# Fitting a minibinder to a viral gamma-glutamylcyclotransferase

How do you cover an oily surface without stranding the polar groups around it? That is the problem posed by this site on gamma-glutamylcyclotransferase from Betaentomopoxvirus. Its strands display leucines and isoleucines close to charged side chains and asparagine-bearing loops, and any polar group that a binder cuts off from water needs a new partner.

The target sequence: MYKYYFGYGANQNINYLIKRYNNYNFINYKIGIILNYSFKLCYSEIIDSVISTVVRDNNNIIYGVLYEISNEMLHLFDKQEHIDKNVYKRIKLPVIILSEEKIVEAYVYQAINDKDTRMASNFYIYKNIILDAVNNILDYPLWYKKYINYKFQDYYDNSNFYHNNLRT

The starting binder, 65 residues long: MIKKEIKKLFKKHKKTFKRMVKEQREIEERSDSGGDFNENTLKQMAGILFELFLEEVEKVLEKNK

Predicted starting complex, target first:
Amino acid sequence: MYKYYFGYGANQNINYLIKRYNNYNFINYKIGIILNYSFKLCYSEIIDSVISTVVRDNNNIIYGVLYEISNEMLHLFDKQEHIDKNVYKRIKLPVIILSEEKIVEAYVYQAINDKDTRMASNFYIYKNIILDAVNNILDYPLWYKKYINYKFQDYYDNSNFYHNNLRT
Amino acid sequence: MIKKEIKKLFKKHKKTFKRMVKEQREIEERSDSGGDFNENTLKQMAGILFELFLEEVEKVLEKNK
Repeated sequence: MYKYYFGYGANQNINYLIKRYNNYNFINYKIGIILNYSFKLCYSEIIDSVISTVVRDNNNIIYGVLYEISNEMLHLFDKQEHIDKNVYKRIKLPVIILSEEKIVEAYVYQAINDKDTRMASNFYIYKNIILDAVNNILDYPLWYKKYINYKFQDYYDNSNFYHNNLRT
Repeated sequence: MIKKEIKKLFKKHKKTFKRMVKEQREIEERSDSGGDFNENTLKQMAGILFELFLEEVEKVLEKNK
């Protein structure tokens, strides 16, 4: 019996996942949509990194990649997402699979603390992994590609207020 | 002939929409979503599924060029 997992951060990048886990089953992905949630970037002090999350947002949606995974793979994702350190929690949400015209329950990782907006050294690498998937791999609508690119620029610009405080 | 094909697609679209609304409600009741099915959920589903319908109509029109 397989389980559904919805990746909306770095795990949207199929090439990144295949390389990390040496698992070619990730090529069998589907594009999914979660209603009433939006993509958000934040900082995790626990792992000193910029991370992504889903937040309730009643007039927004989030696109992502749906994978059918084993319990073993789910355990590996729990480790990747630092469940034991309370960086993320695993929740279940309804996901629309447009290509199959159906809705499934899927596991989703949601940040426990999404309020911190600090910058971290991983930002550029993290951004490039996600935007490679969004811009070059996944067949998302153009408005969504633009929206995710904007979210990364917006996050960068908030840290620029700090630098502007140093002007003469 | 094109008219008949488009009417058939619309009938299928209505059935699909009704079924998927029911599925979304049922899954939300047993999931961690944080709110009941509401007007915004219905509006979002209607928009998304209508775009799929339009794509199917475009295929019918292209096929019968």

Nothing here is measured: the structures are predictions, and every verdict on binding is inferred from them.

The binder meets the target with two helices and their connecting loop. In each round, a script makes substitutions in the parent, meaning the best design so far. They carry forward only if the variant beats that parent.

## Round 1: T16S, S33I, D36I

Q: What comes of a serine in the first helix and two isoleucines in the loop?

A: Predicted affinity is lower. Binder Ser16 gains a hydrogen bond to target Glu101, and both isoleucines find packing partners. However, binder Asp32 loses its backbone pairing with target Lys92, and binder Glu23 stops packing against target Ile103. No single substitution can be blamed.

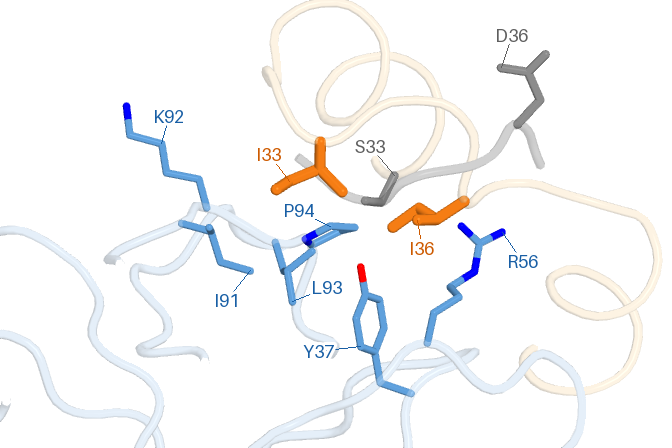
S33I and D36I near target Tyr37, Arg56 and Ile91, with old side chains gray, new ones orange and target residues blue. Only one of the repeated predictions is pictured each time, with dashes for its possible hydrogen bonds; some don't hold up in repeat predictions, and the text doesn't count them.

## Round 2: M20R, E23F, S33R

Q: How does the binder respond to two arginines and a phenylalanine?

A: The combination is computed to be strongly unfavorable, with no reliable placement on the target. In the parent, Met20 rests against target Glu101, Lys102 and Ile103. Putting a charge into that contact may be costly, though the other substitutions could also contribute.

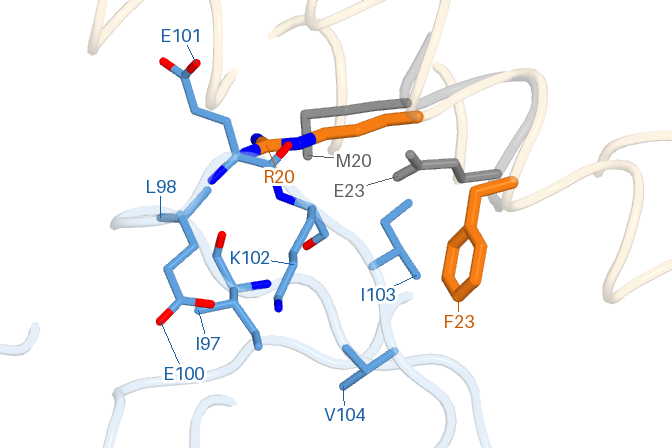
M20R and E23F overlaid on the parent's pose, beside target Glu101, Lys102 and Ile103.

## Round 3: M20K, E28K

Q: What about lysines at positions 20 and 28?

A: Predicted affinity is much lower, and the binding geometry is again uncertain. Binder Glu28 only grazes target Pro94, so suspicion falls mainly on replacing the binder's more engaged Met20.

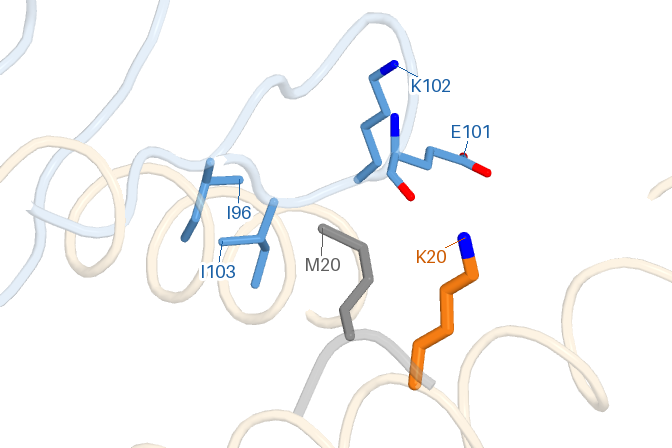
M20K overlaid on the parent's pose, near target Ile96 and Ile103.

## Round 4: M20V, E23M

Q: Suppose position 20 stays nonpolar as valine, and position 23 becomes methionine?

A: This too is predicted to be very harmful, leaving no trustworthy pose. Greasiness alone may not suffice at position 20, since valine lacks methionine's reach. But binder Glu23, which hydrogen-bonds to the backbone of target Ile103, is replaced as well.

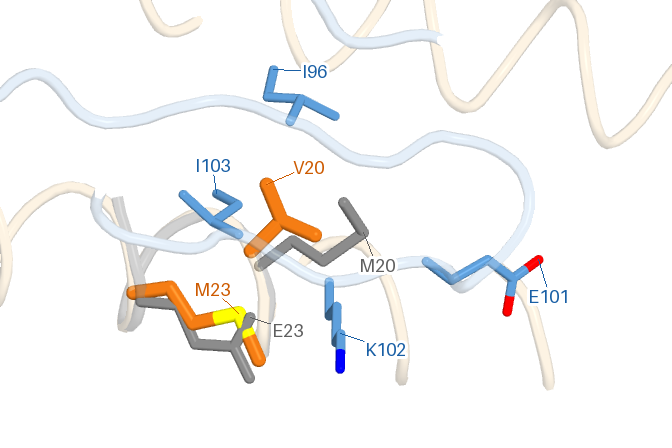
M20V and E23M overlaid on the parent's pose, near target Lys102 and Ile103.

## Round 5: T41L, Q44L

Q: What happens when two polar residues of the second helix become leucines?

A: The exchange is computed to be unfavorable. Both leucines contact target Leu35, but the hydrogen bonds from binder Thr41 to target Asn36 and from binder Gln44 to the target's Asn60 backbone disappear. At this polar edge, extra packing apparently does not repay the loss.

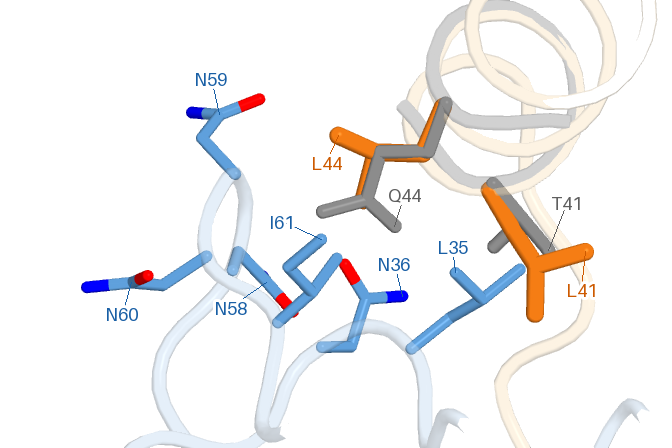
T41L and Q44L near target Leu35, Asn36, Asn60 and Ile61.

## Round 6: T16S, Q24M

Q: How does serine at 16 fare alongside methionine at 24?

A: Predicted affinity is essentially unchanged, so the parent stays. Binder Ser16 again hydrogen-bonds to target Glu101, and the methionine adds target Ile96 to its partners. Target Glu101 also gains a salt bridge with binder Lys12 but sits near binder Glu56, so attraction and repulsion may cancel.

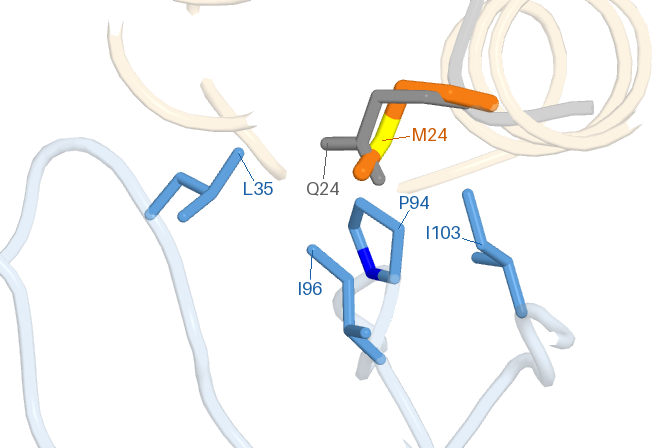
Q24M among target Pro94, Ile96 and Ile103.

## Round 7: K12R, I27Y, L52K

Q: What do arginine at 12, tyrosine at 27 and lysine at 52 do together?

A: Predicted affinity is higher, and this variant becomes the parent. Binder Arg12 and Lys52 each form a new salt bridge with target Glu101. Lysine's hydrocarbon stem preserves the contact that leucine made with target Leu98, while the tyrosine lies against target Pro94, Ile103 and Glu105. Pairing charges while keeping most packing is a plausible explanation, although the three substitutions share the credit.

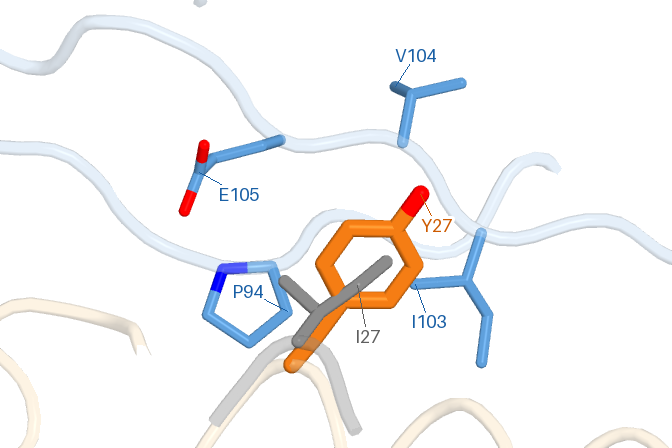
I27Y beside target Pro94, Ile103, Val104 and Glu105.

## Round 8: R30F, S33K, D36I

Q: What follows from redistributing charged and oily groups along the loop?

A: These substitutions are predicted to be harmful. The phenylalanine finds no lasting partner, and replacing binder Asp36 removes a salt bridge with target Arg56, which may be part of the cost. Binder Lys33 reaches target Tyr37 and Ile91, while binder Asp32 lets go of target Ile91 and Lys92.

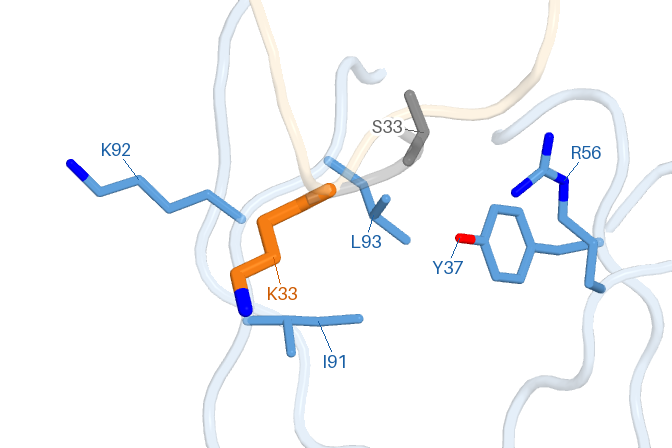
S33K near target Tyr37, Arg56 and Ile91.

## Round 9: E23P, Q44R

Q: How do proline at 23 and arginine at 44 affect the design?

A: Predicted affinity is far lower. The arginine hydrogen-bonds to the backbone of target Asn59, whereas glutamine engaged target Asn58 and Asn60. Position 23 hardly meets the target either way, but proline lacks a backbone amide hydrogen and may destabilize the first helix.

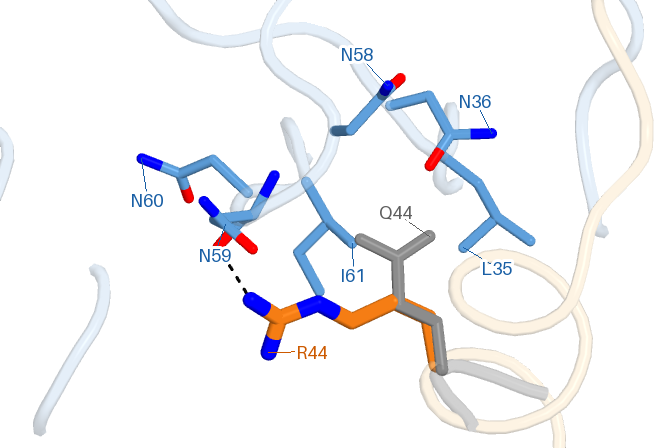
Q44R beside target Asn58, Asn59, Asn60 and Ile61.

## Round 10: S33A, M45E

Q: What if the loop takes an alanine and the second helix a glutamate?

A: The pair is computed to be highly unfavorable, and no dependable pose emerges. The parent's Met45 leans on target Leu35. Glutamate would bring a charge to that nonpolar surface, a likelier source of trouble than the small change in the loop.

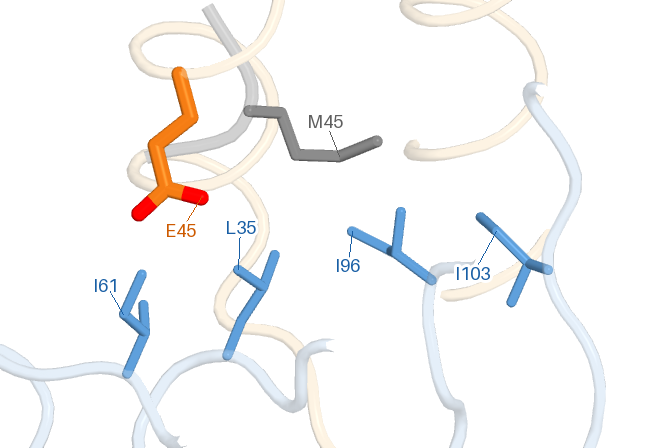
M45E overlaid on the parent's pose, near target Leu35 and Ile96.

## Round 11: E23D, E28N, M45L

Q: And leucine at 45, with shorter side chains at 23 and 28?

A: The set is predicted to be harmless but brings no gain, so it is not kept. Binder positions 23 and 28 remain peripheral, and the leucine lightly brushes target Leu35 and Ile96. Together with round 10, this suggests that position 45 needs nonpolar character more than methionine specifically.

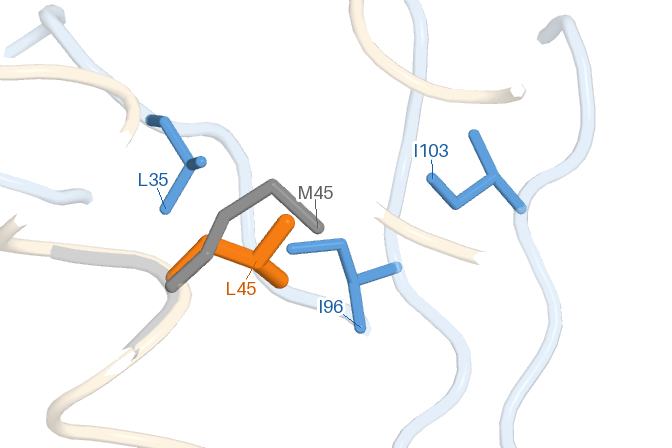
M45L near target Leu35, Ile96 and Ile103.

## Round 12: S33I, N40S

Q: How does isoleucine at 33 behave in this parent, paired with serine at 40?

A: The pair is computed to be favorable, and both substitutions carry forward. Two marginal positions now engage: binder Ile33 nestles against target Leu93, and binder Ser40 hydrogen-bonds to target Asn36 while touching target Asn58.

S33I was also part of round 1, so its companions or its background seem to matter. Binder Asp32 loses its backbone pairing here too, suggesting that this loss alone does not explain rounds 1 and 8.

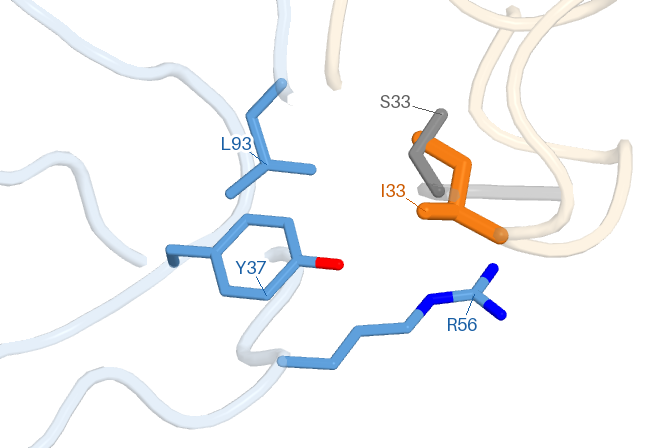
S33I near target Tyr37, Arg56 and Leu93.

## Round 13: I48M, L49V

Q: What is the effect of reshaping two adjacent nonpolar side chains?

A: It is predicted to be very harmful. Binder position 48 keeps target Ile33 and Leu98 but loses target Ile96, and the valine makes no consistent contact. Farther away, the packing gained in round 12 vanishes. A shifted helix could be responsible, but the local contacts do not explain so large a drop.

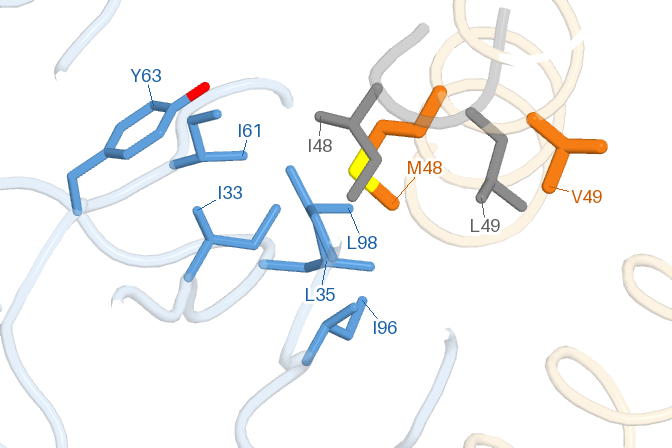
I48M and L49V near target Ile33, Ile96 and Leu98.

## Round 14: Q44K, K52H

Q: What happens with lysine at 44 and histidine at 52?

A: Predicted affinity is lower. The lysine keeps some of glutamine's hydrogen bonds but loses those to the backbone of target Asn36 and Asn60. The histidine offers target Glu101 a hydrogen bond in place of a salt bridge. Either loss could matter: lysine cannot both donate and accept as an amide does, and histidine is mostly neutral.

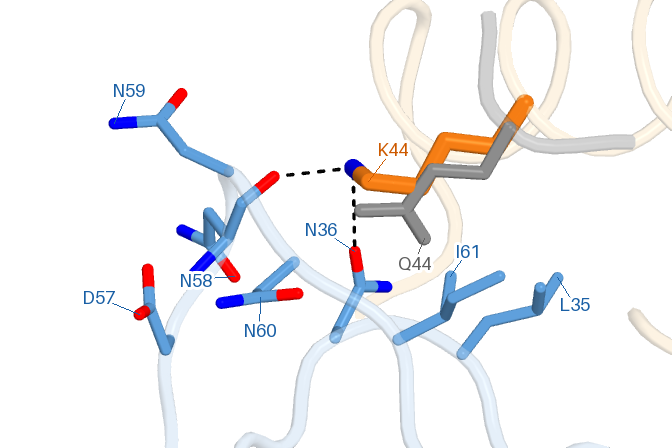
Q44K beside target Asn36, Asn58 and Asn60.

## Round 15: E28A, I48V

Q: What does trimming to alanine at 28 and valine at 48 do?

A: It is predicted to be helpful, giving a new parent. The substituted positions do not show why: the alanine has no stable target partner, and the valine retains only target Ile33. Elsewhere, some packing is lost, but binder Met20 gains target Ile96 and binder Ser40 hydrogen-bonds to the target's Asn58 backbone. Smaller side chains may let the helices settle differently.

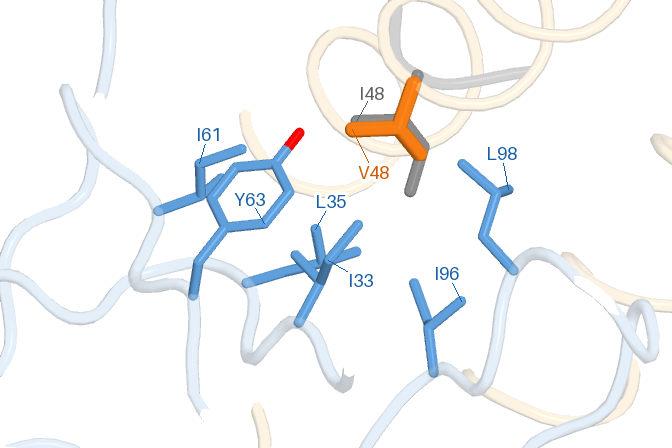
I48V near target Ile33, Ile96 and Leu98.

## Round 16: R12F, R19Y

Q: How do aromatic rings compare with two arginines in the first helix?

A: The swap is computed to be strongly unfavorable, and the binder's position becomes uncertain. In the parent, Arg12 pairs with the charge of target Glu101, and binder Arg19 hydrogen-bonds to that glutamate's backbone. Removing both arginines probably weakens this anchor.

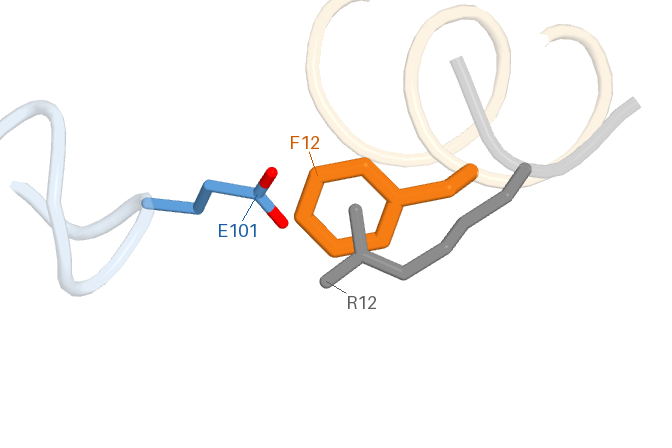
R12F overlaid on the parent's pose, beside target Glu101.

## The resulting design: K12R, I27Y, E28A, S33I, N40S, I48V, L52K

The best design comes from round 15. Its predicted affinity is much higher than that of the starting binder, and its interface is modelled with confidence.

Its sequence: MIKKEIKKLFKRHKKTFKRMVKEQREYAERSDIGGDFNESTLKQMAGVLFEKFLEEVEKVLEKNK

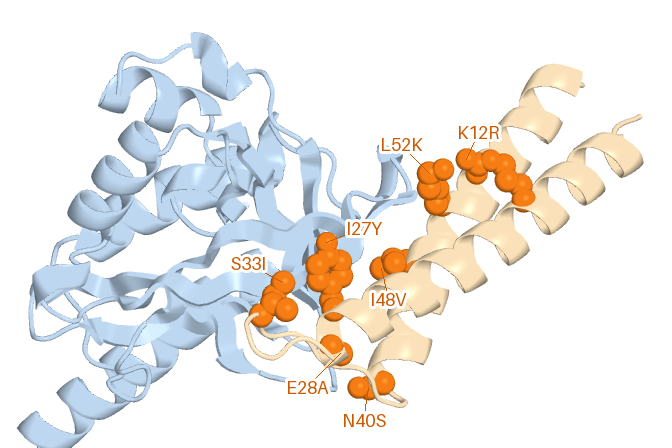
The whole complex, with the target pale blue, the binder pale orange and side chains that differ from the start as orange spheres.

## What this target wants from a binder

Every round combines substitutions, so preferences at individual positions remain inferences.

Over the target's strands, the predictions favor nonpolar side chains of suitable shape. Binder Met20 covers target Ile96 and Ile103, with binder Tyr27 alongside on target Pro94. Methionine or leucine suits binder position 45, and a compact valine fits at 48 with binder Leu49 retained. In the best design, the loop's Ile33 extends this packing to target Leu93.

Around the edges, they favor matched polar groups. Binder Arg12 and Lys52 supply positive charge to target Glu101, while binder Arg19 holds its backbone and binder Asp36 pairs with target Arg56. Binder Ser40, Thr41 and Gln44 provide neutral hydrogen-bonding partners for the target's asparagines.

The predictions argue against charge at binder positions 20 and 45, proline within the first helix, aromatic replacements for its arginines at 12 and 19, and the I48M and L49V pair. They also favor keeping binder Met20 and Gln44, since every variant that replaces either has lower predicted affinity.